Fitting a small binder to coatomer subunit zeta

How can a small protein grip a surface that is both oily and acidic? This site on coatomer subunit zeta from Triticeae combines an exposed strand, whose backbone needs hydrogen-bond partners, with a helix where nonpolar side chains sit among negative charges.

Target sequence: MILAVLFANSEGNILIERFHGVPAEERLHWRSFLVKLGAENLKGAKSEELLVASHKSVSIVYTMIGDVCLYIVGKDEYDELALSEVIFAVTSAVKDVCAKPPTERLFLDKYGRICLCLDEIVWQGLLENTEKDRVRRLIRLKPPVEP

Starting binder, 76 residues: MKKVKEYLSNLIKRIKKFLKRVFPNYYYSFSISFKIVKDDDDDELVVTLTVNLYDKNGRRSLRLVFIKKFKIKDKQ

Co-folded model of the target and the binder:
């Protein structure tokens, strides 16, 4: 299950947040923890770098897209590698919506479309076997791999 | 140290299977680092596994960094 998806600027301000199955009293702690994790480990990271942390019973995958930090938290079937596939799909969708790695301003200009893409990718259960093939087509890694 | 070895062995095995499925035509390398971080009452061992993926031209195209903390005082 995907527990959380957060987008934050470089100052730690939340731009988009989605929680699923997380009690409201725990959400502030998660926001603070994730923002701190990004501030410690994403500073200066401008290359395509994906960080994955194991924390208690959950996995946390996070990365930087242009000037925006993205965090995804999952448990159970969403291990380190399954979450990596989810974040590939989300980052690909954000890059497609923005047509380039976004600044915070561009991200906010496209906010509505980014939210629609996020909700369609993450909360519609699009990561079954058939959806893994769709996720690969959405990820624009160089070069595309042919079987 | 047994817990660390088991974690890394299991994770590397799963990563290799994942890379063959998702990135079949890439080269990859693994590196492992260890760091001790002081915390209030106890120290933590931070284990970092870095996977670099290289395209056909030898350029690094993606970097995966897996981080897990282990408590040192509880190793008994």
């Amino acid at each position: 299950m995907i527990l959380a998806v957060l987008f934050a600027n470089s100052e730690g301000n939340i731009l988009i947040e989605r929680f699923h199955g997380v009690p409201a009293e725990e959400r502030l702690h998660w926001r603070s923890f994730l923002v701190k994790l990004g501030a410690e480990n994403l500073k200066g990271a401008k290359s395509e770098e994906l960080l994955v942390a194991s924390h208690k019973s959950v996995s946390i995958v996070y990365t930087m897209i242009g000037d925006v930090c993205l965090y995804i938290v999952g448990k159970d079937e969403y291990d380190e590698l399954a979450l990596s596939e989810v974040i590939f799909a989300v980052t690909s969708a954000v890059k497609d919506v923005c047509a380039k790695p976004p600044t915070e301003r561009l991200f906010l200009d496209k906010y509505g479309r980014i939210c629609l893409c996020l909700d369609e990718i993450v909360w519609q259960g699009l990561l079954e076997n058939t959806e893994k093939d769709r996720v690969r087509r959405l990820i624009r890694l160089k070069p595309p791999v042919e079987p | 140290m047994k817990k660390v070895k088991e974690y890394l062995s299991n994770l590397i095995k799963r990563i290799k299977k994942f890379l063959k499925r998702v990135f079949p035509n890439y080269y990859y390398s693994f590196s492992i680092s260890f760091k001790i971080v002081k915390d209030d009452d106890d120290d933590e061992l931070v284990v970092t596994l870095t996977v670099n993926l290289y395209d056909k031209n030898g350029r690094r195209s993606l970097r995966l960094v897996f981080i897990k903390k282990f408590k040192i005082k509880d190793k008994q």

All structures and binding outcomes here are computed, not measured. The binder lays its third strand along target residues E48 to S54 and its first helix against the target helix bearing L81, E85 and F88. Each step changes the working design, the best so far, and is compared with it. Replaced residues are always the binder's, and their contact partners the target's.

Step 1 makes V65K and I67F. Both positions pair with the target strand through the backbone, and V65 also touches E49 and L51. Do these replacements affect binding at all?

Prediction: Yes, they strengthen it, and both are kept. The backbone pairing survives. K65 gives up valine's side-chain contacts, while F67 reaches target L37, L51, V52, A53 and Y62. The larger ring may bury more nonpolar surface, though neither replacement is tested alone.

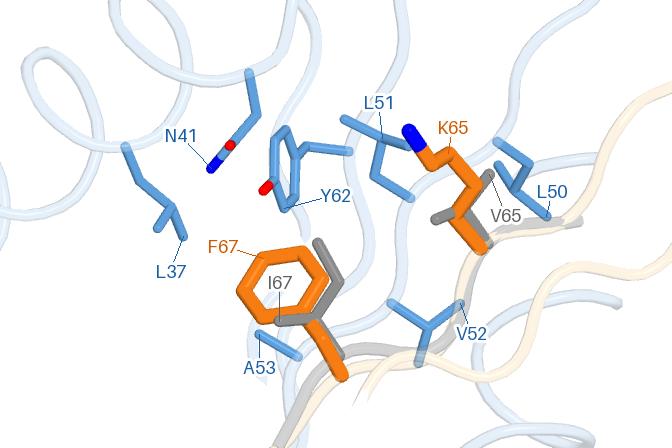
I67F and V65K near target L37, L51, V52, A53 and Y62, with old side chains gray, new ones orange and target residues blue. Each close-up shows one of several predicted models, with close polar atoms joined by dashes; the discussion ignores those that don't recur across predictions.

Step 2 makes R21Y and L62W. R21 forms a salt bridge with target E85, and L62 rests against E48 and F88. Does this pair reduce binding?

Prediction: Yes, it reduces it. W62 adds contact with E49 and L50, but Y21 only grazes E85, and binder F67 loses V52, A53 and Y62. The added bulk apparently cannot repay the lost charge pair.

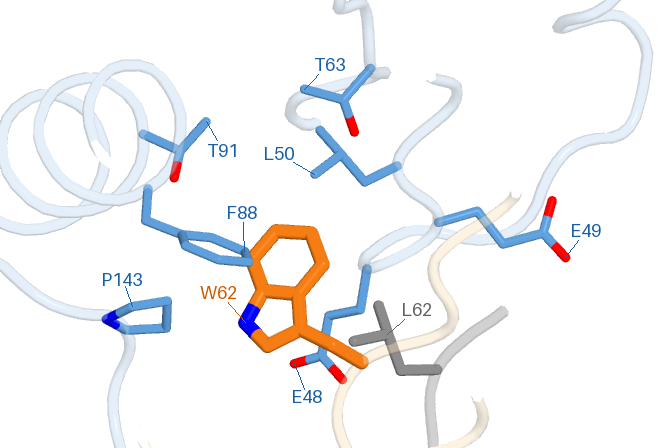
L62W beside target E48, E49, L50 and F88.

Step 3 makes F18W, F30M and K69P. F18 lies against target L81, E85 and F88; the other two have no lasting contact. Is this variant a poorer binder?

Prediction: No, a better one, and all three carry forward. W18 adds contact with S84 and a hydrogen bond to E85, P69 brushes S54, and M30 stays off the interface. F67 loses V52, A53 and Y62 here too, so those contacts seem dispensable. The indole's hydrogen bond could help, but credit cannot be assigned.

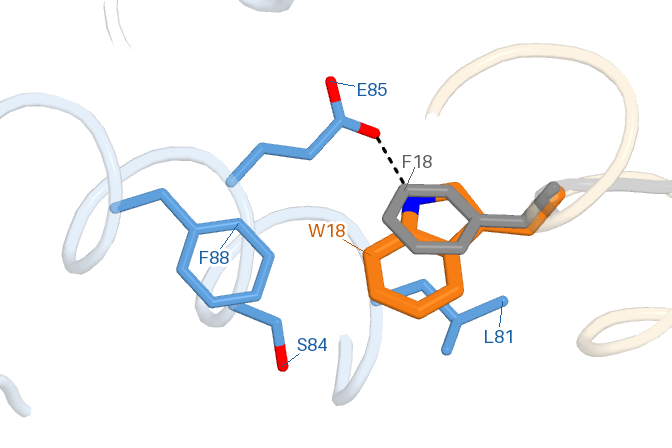
F18W among target L81, S84, E85 and F88, with the old binder laid onto the new pose.

Step 4 makes R14N, R21W and S61N. R14 bridges to target D79 and E80, R21 to E85, and S61 skims E48. How well does the binder hold now?

Prediction: Probably far less well. N14 just reaches L81, W21 leans on target R136, and N61 still skims E48. Removing both arginines likely leaves the acidic helix without its charge partners.

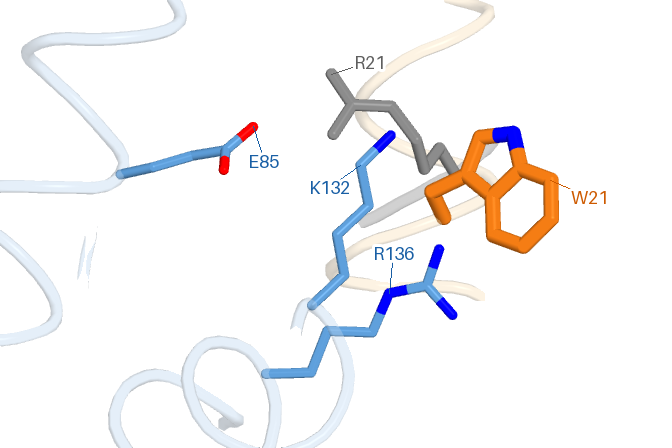
R21W near target E85, K132 and R136.

Step 5 makes I15V and W18F. I15 touches target L81, while W18 covers L81, S84, E85 and F88. Is binding stronger or weaker?

Prediction: Neither; about equal, so the working design stays. V15 still meets L81, and F18 gives up S84 and the hydrogen bond to E85. Nonpolar coverage seems to matter more here than that bond.

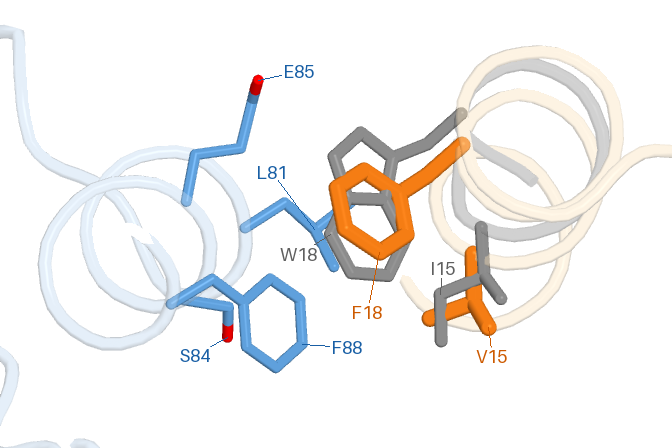
W18F and I15V facing target L81, S84, E85 and F88.

Step 6 makes V22F and K38V. V22 lightly touches target E85 and I139, and K38 has no regular partner. True or false: this variant binds less tightly.

Prediction: True. F22 presses against E85 and R136, while V38 stays clear of the target. A large nonpolar ring may be a poor neighbor for charged groups that prefer water.

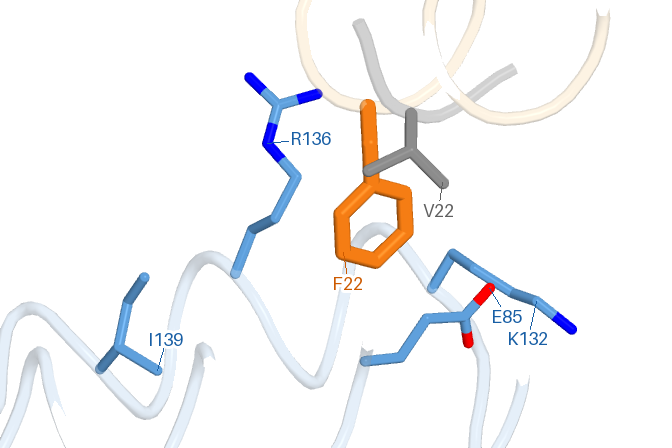
V22F near target E85, R136 and I139.

Step 7 combines W18F with V22F. W18 hydrogen-bonds to target E85, which V22 grazes. Does binding change at all?

Prediction: Yes, it weakens. F18 keeps L81, E85 and F88, and F22 lies against E85. A new hydrogen bond from binder Y7 to target E80 does not make up the difference. Shared with the previous step, V22F is the likelier culprit.

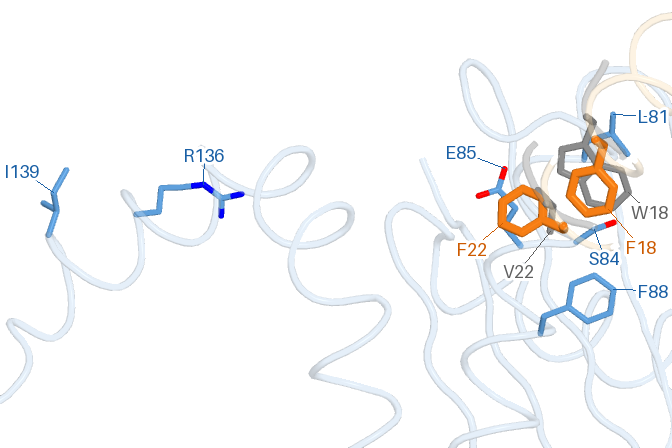
W18F and V22F beside target L81, E85, F88 and R136.

Step 8 makes I15T, F66K and K68Q. I15 touches target L81, F66 nestles among V52, E80 and L81, and K68 lies against S54. Do these replacements reduce binding?

Prediction: Yes, greatly. K66 keeps V52 and gains a salt bridge to E80 and a hydrogen bond to S54, but T15 and Q68 hardly reach their partners. The binder shifts, bringing its L64 against V52 and breaking F67's backbone bond to S54. New polar bonds seem a poor trade for nonpolar cover over L81.

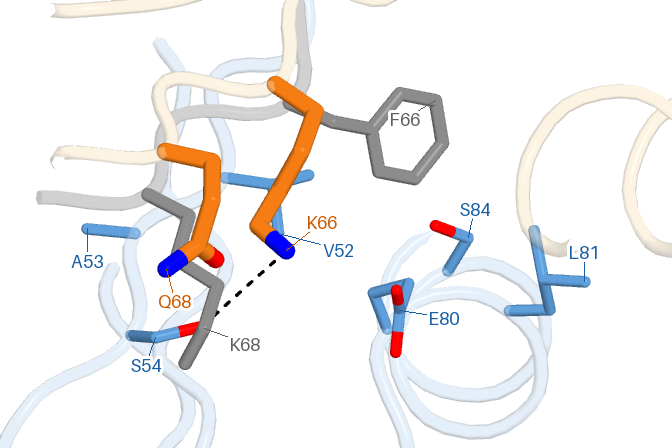
F66K and K68Q near target V52, S54, E80 and L81.

Step 9 makes R21E and L62V. R21 pairs with target E85, and L62 spans E48 and F88. Is the result a poorer binder?

Prediction: Yes, a poorer one. E21 finds no stable partner, and the shorter V62 keeps only F88. Facing E85 with a like charge plausibly costs binding, as may the reduced reach.

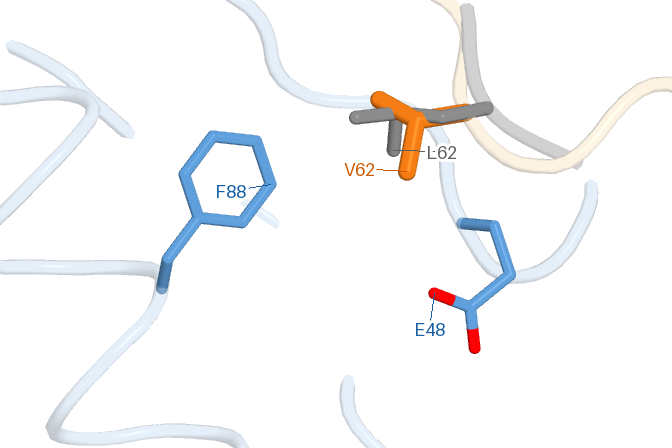
L62V beside target E48 and F88.

Step 10 makes L62V, R63M and F66H. L62 touches target E48 and F88, and F66 touches V52, E80 and L81. R63 bonds to the target backbone and forms a salt bridge with E49. How well does this variant bind?

Prediction: Probably much less well. It has no reliably modelled placement, so new contacts cannot be read. Losing a charge partner while making position 66 smaller and more polar may undermine the strand.

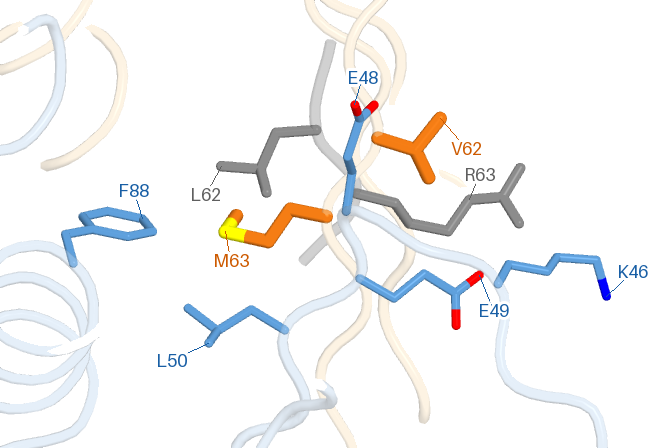
R63M and L62V near target E48, E49 and F88, with the variant laid onto the earlier design's pose.

Step 11 makes L62Q and L64I. L62 meets target E48 and F88, and L64 meets L50. Stronger or weaker?

Prediction: Neither; about equal, and the pair is not kept. Q62 retains both partners and hydrogen-bonds to the E48 backbone, I64 retains L50, and binder K65 gains a salt bridge with E49. Position 62 apparently tolerates a polar side chain with enough reach.

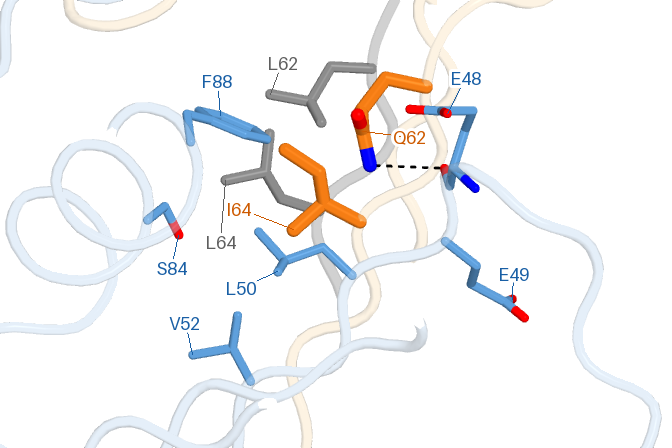
L62Q and L64I beside target E48, L50 and F88.

Step 12 makes R21D, V22Q and P69L. R21 bridges to target E85, V22 skims E85 and I139, and P69 skims S54. True or false: binding becomes less tight.

Prediction: True, by a wide margin. D21 holds no contact, while Q22 and L69 only graze E85 and S54. Turning attraction to E85 into repulsion is again a likely cause.

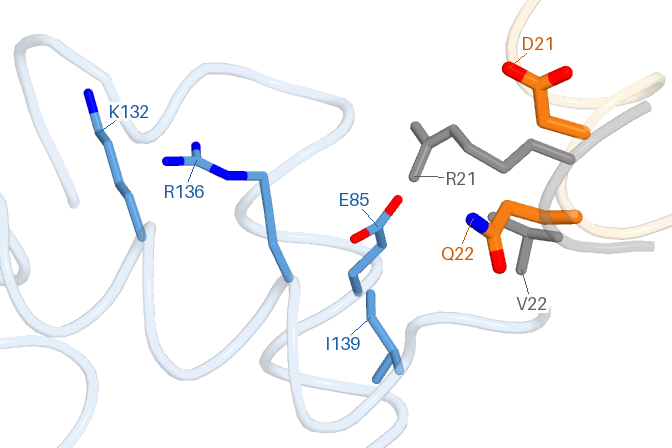
R21D and V22Q near target E85, R136 and I139.

Step 13 makes I15W, P24E and K65I. I15 touches target L81, P24 has no consistent contact, and K65 pairs with the target strand and rests on L51. Does this do anything to binding?

Prediction: Yes, it weakens it sharply, leaving no trustworthy bound structure. Tryptophan may be too bulky where isoleucine and valine fit, but contacts cannot settle the cause.

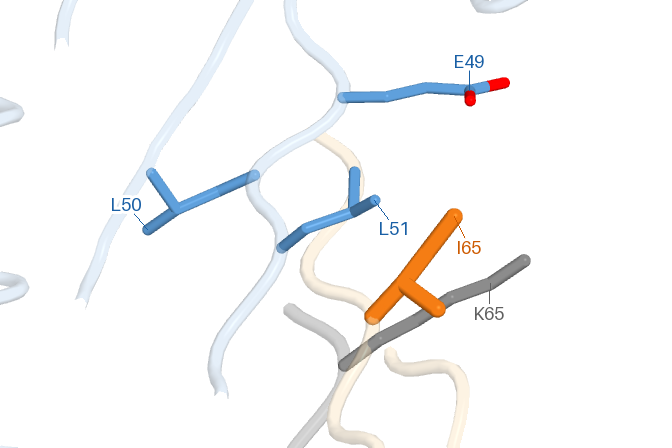
K65I beside target E49, L50 and L51.

Step 14 makes R14E, L62Y and L64R. R14 pairs with target D79 and E80, L62 touches E48 and F88, and L64 touches L50. Is binding reduced?

Prediction: Yes, severely, and the binder's position becomes uncertain. An acid facing acids and a charge facing leucine are both plausible liabilities.

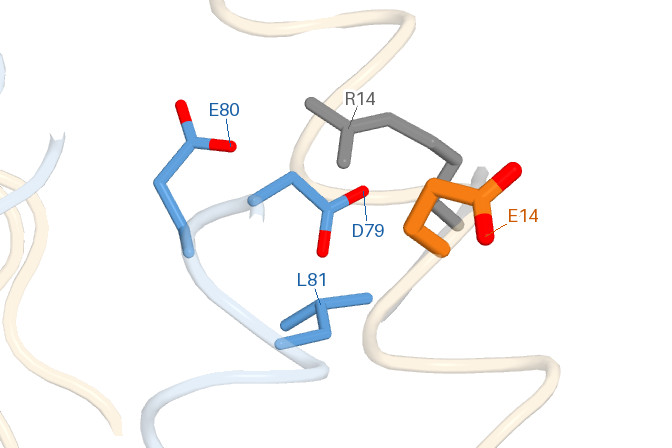
R14E near target D79, E80 and L81, with the variant laid onto the earlier design's pose.

Step 15 makes F23N and F67L. F23 lies against target F88, while F67 touches L51 and bonds to the backbone of V52 and S54. Is this a poorer binder?

Prediction: Yes, far poorer, with no dependable docking arrangement. Both aromatic rings are gone, which probably strips nonpolar contact from separate parts of the site.

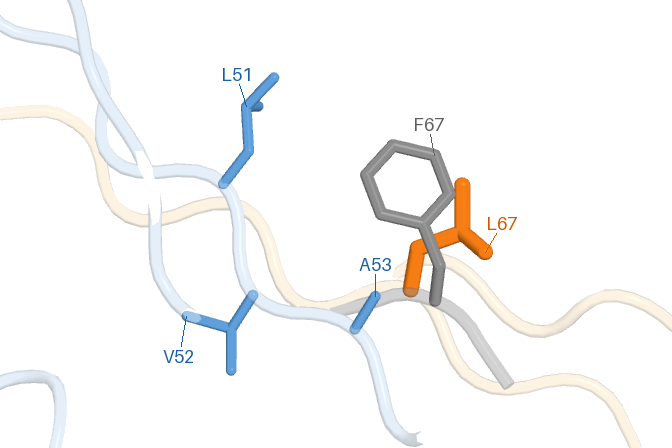
F67L beside target L51, V52 and A53.

Step 16 makes R63Y and K68N. R63 pairs with the target backbone and the charge of E49, and K68 lies along S54. How well does the binder hold afterward?

Prediction: Probably far less well, and its placement is unresolved. The strand loses a long, positive side chain at each end, which likely matters on this acidic surface.

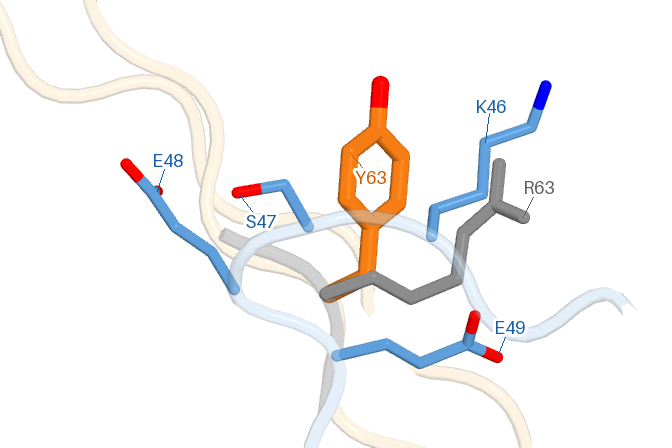
R63Y near target S47, E48 and E49.

Step 17 makes W18F and L64M. W18 covers target L81, S84, E85 and F88, and L64 touches L50. Which word fits, stronger or weaker?

Prediction: Stronger, and both are kept. F18 holds L81, E85 and F88, while M64 still meets L50. Flexible methionine may fit more snugly, since the other W18F variants bring no gain, but the contacts do not explain the improvement.

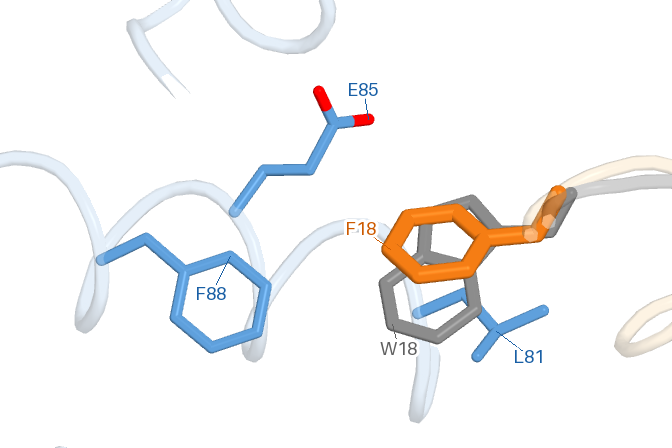
W18F among target L81, E85 and F88, with the old binder laid onto the new pose.

This variant is the overall best, with a confidently modelled interface and far better predicted binding than the start. It carries F30M, L64M, V65K, I67F and K69P, with position 18 back to phenylalanine.

Final binder: MKKVKEYLSNLIKRIKKFLKRVFPNYYYSMSISFKIVKDDDDDELVVTLTVNLYDKNGRRSLRMKFFKPFKIKDKQ

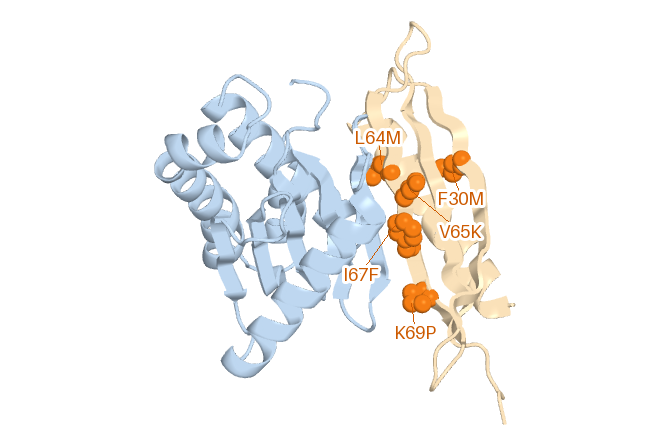
The final complex, target pale blue and binder pale orange, with side chains that differ from the start as orange spheres.

What does this target want from a binder? With the caution that every step changes several residues, the predictions favor a strand paired through binder positions 63, 65 and 67, backed by nonpolar contact. That means phenylalanine at 66 against target V52 and L81, phenylalanine at 67 against L51, and methionine at 64 against L50. On the helix side they favor a modest aliphatic residue at 15 and aromatics at 18 and 23, covering target L81 and F88.

Around this core, they favor arginines at binder 14, 21 and 63 to meet target D79 and E80, E85, and E49, along with lysines at 65 and 68 and leucine or glutamine at 62. They disfavor acids at 14 or 21, a bulky ring at 15 or 22, and charged or polar side chains at 64 or 66.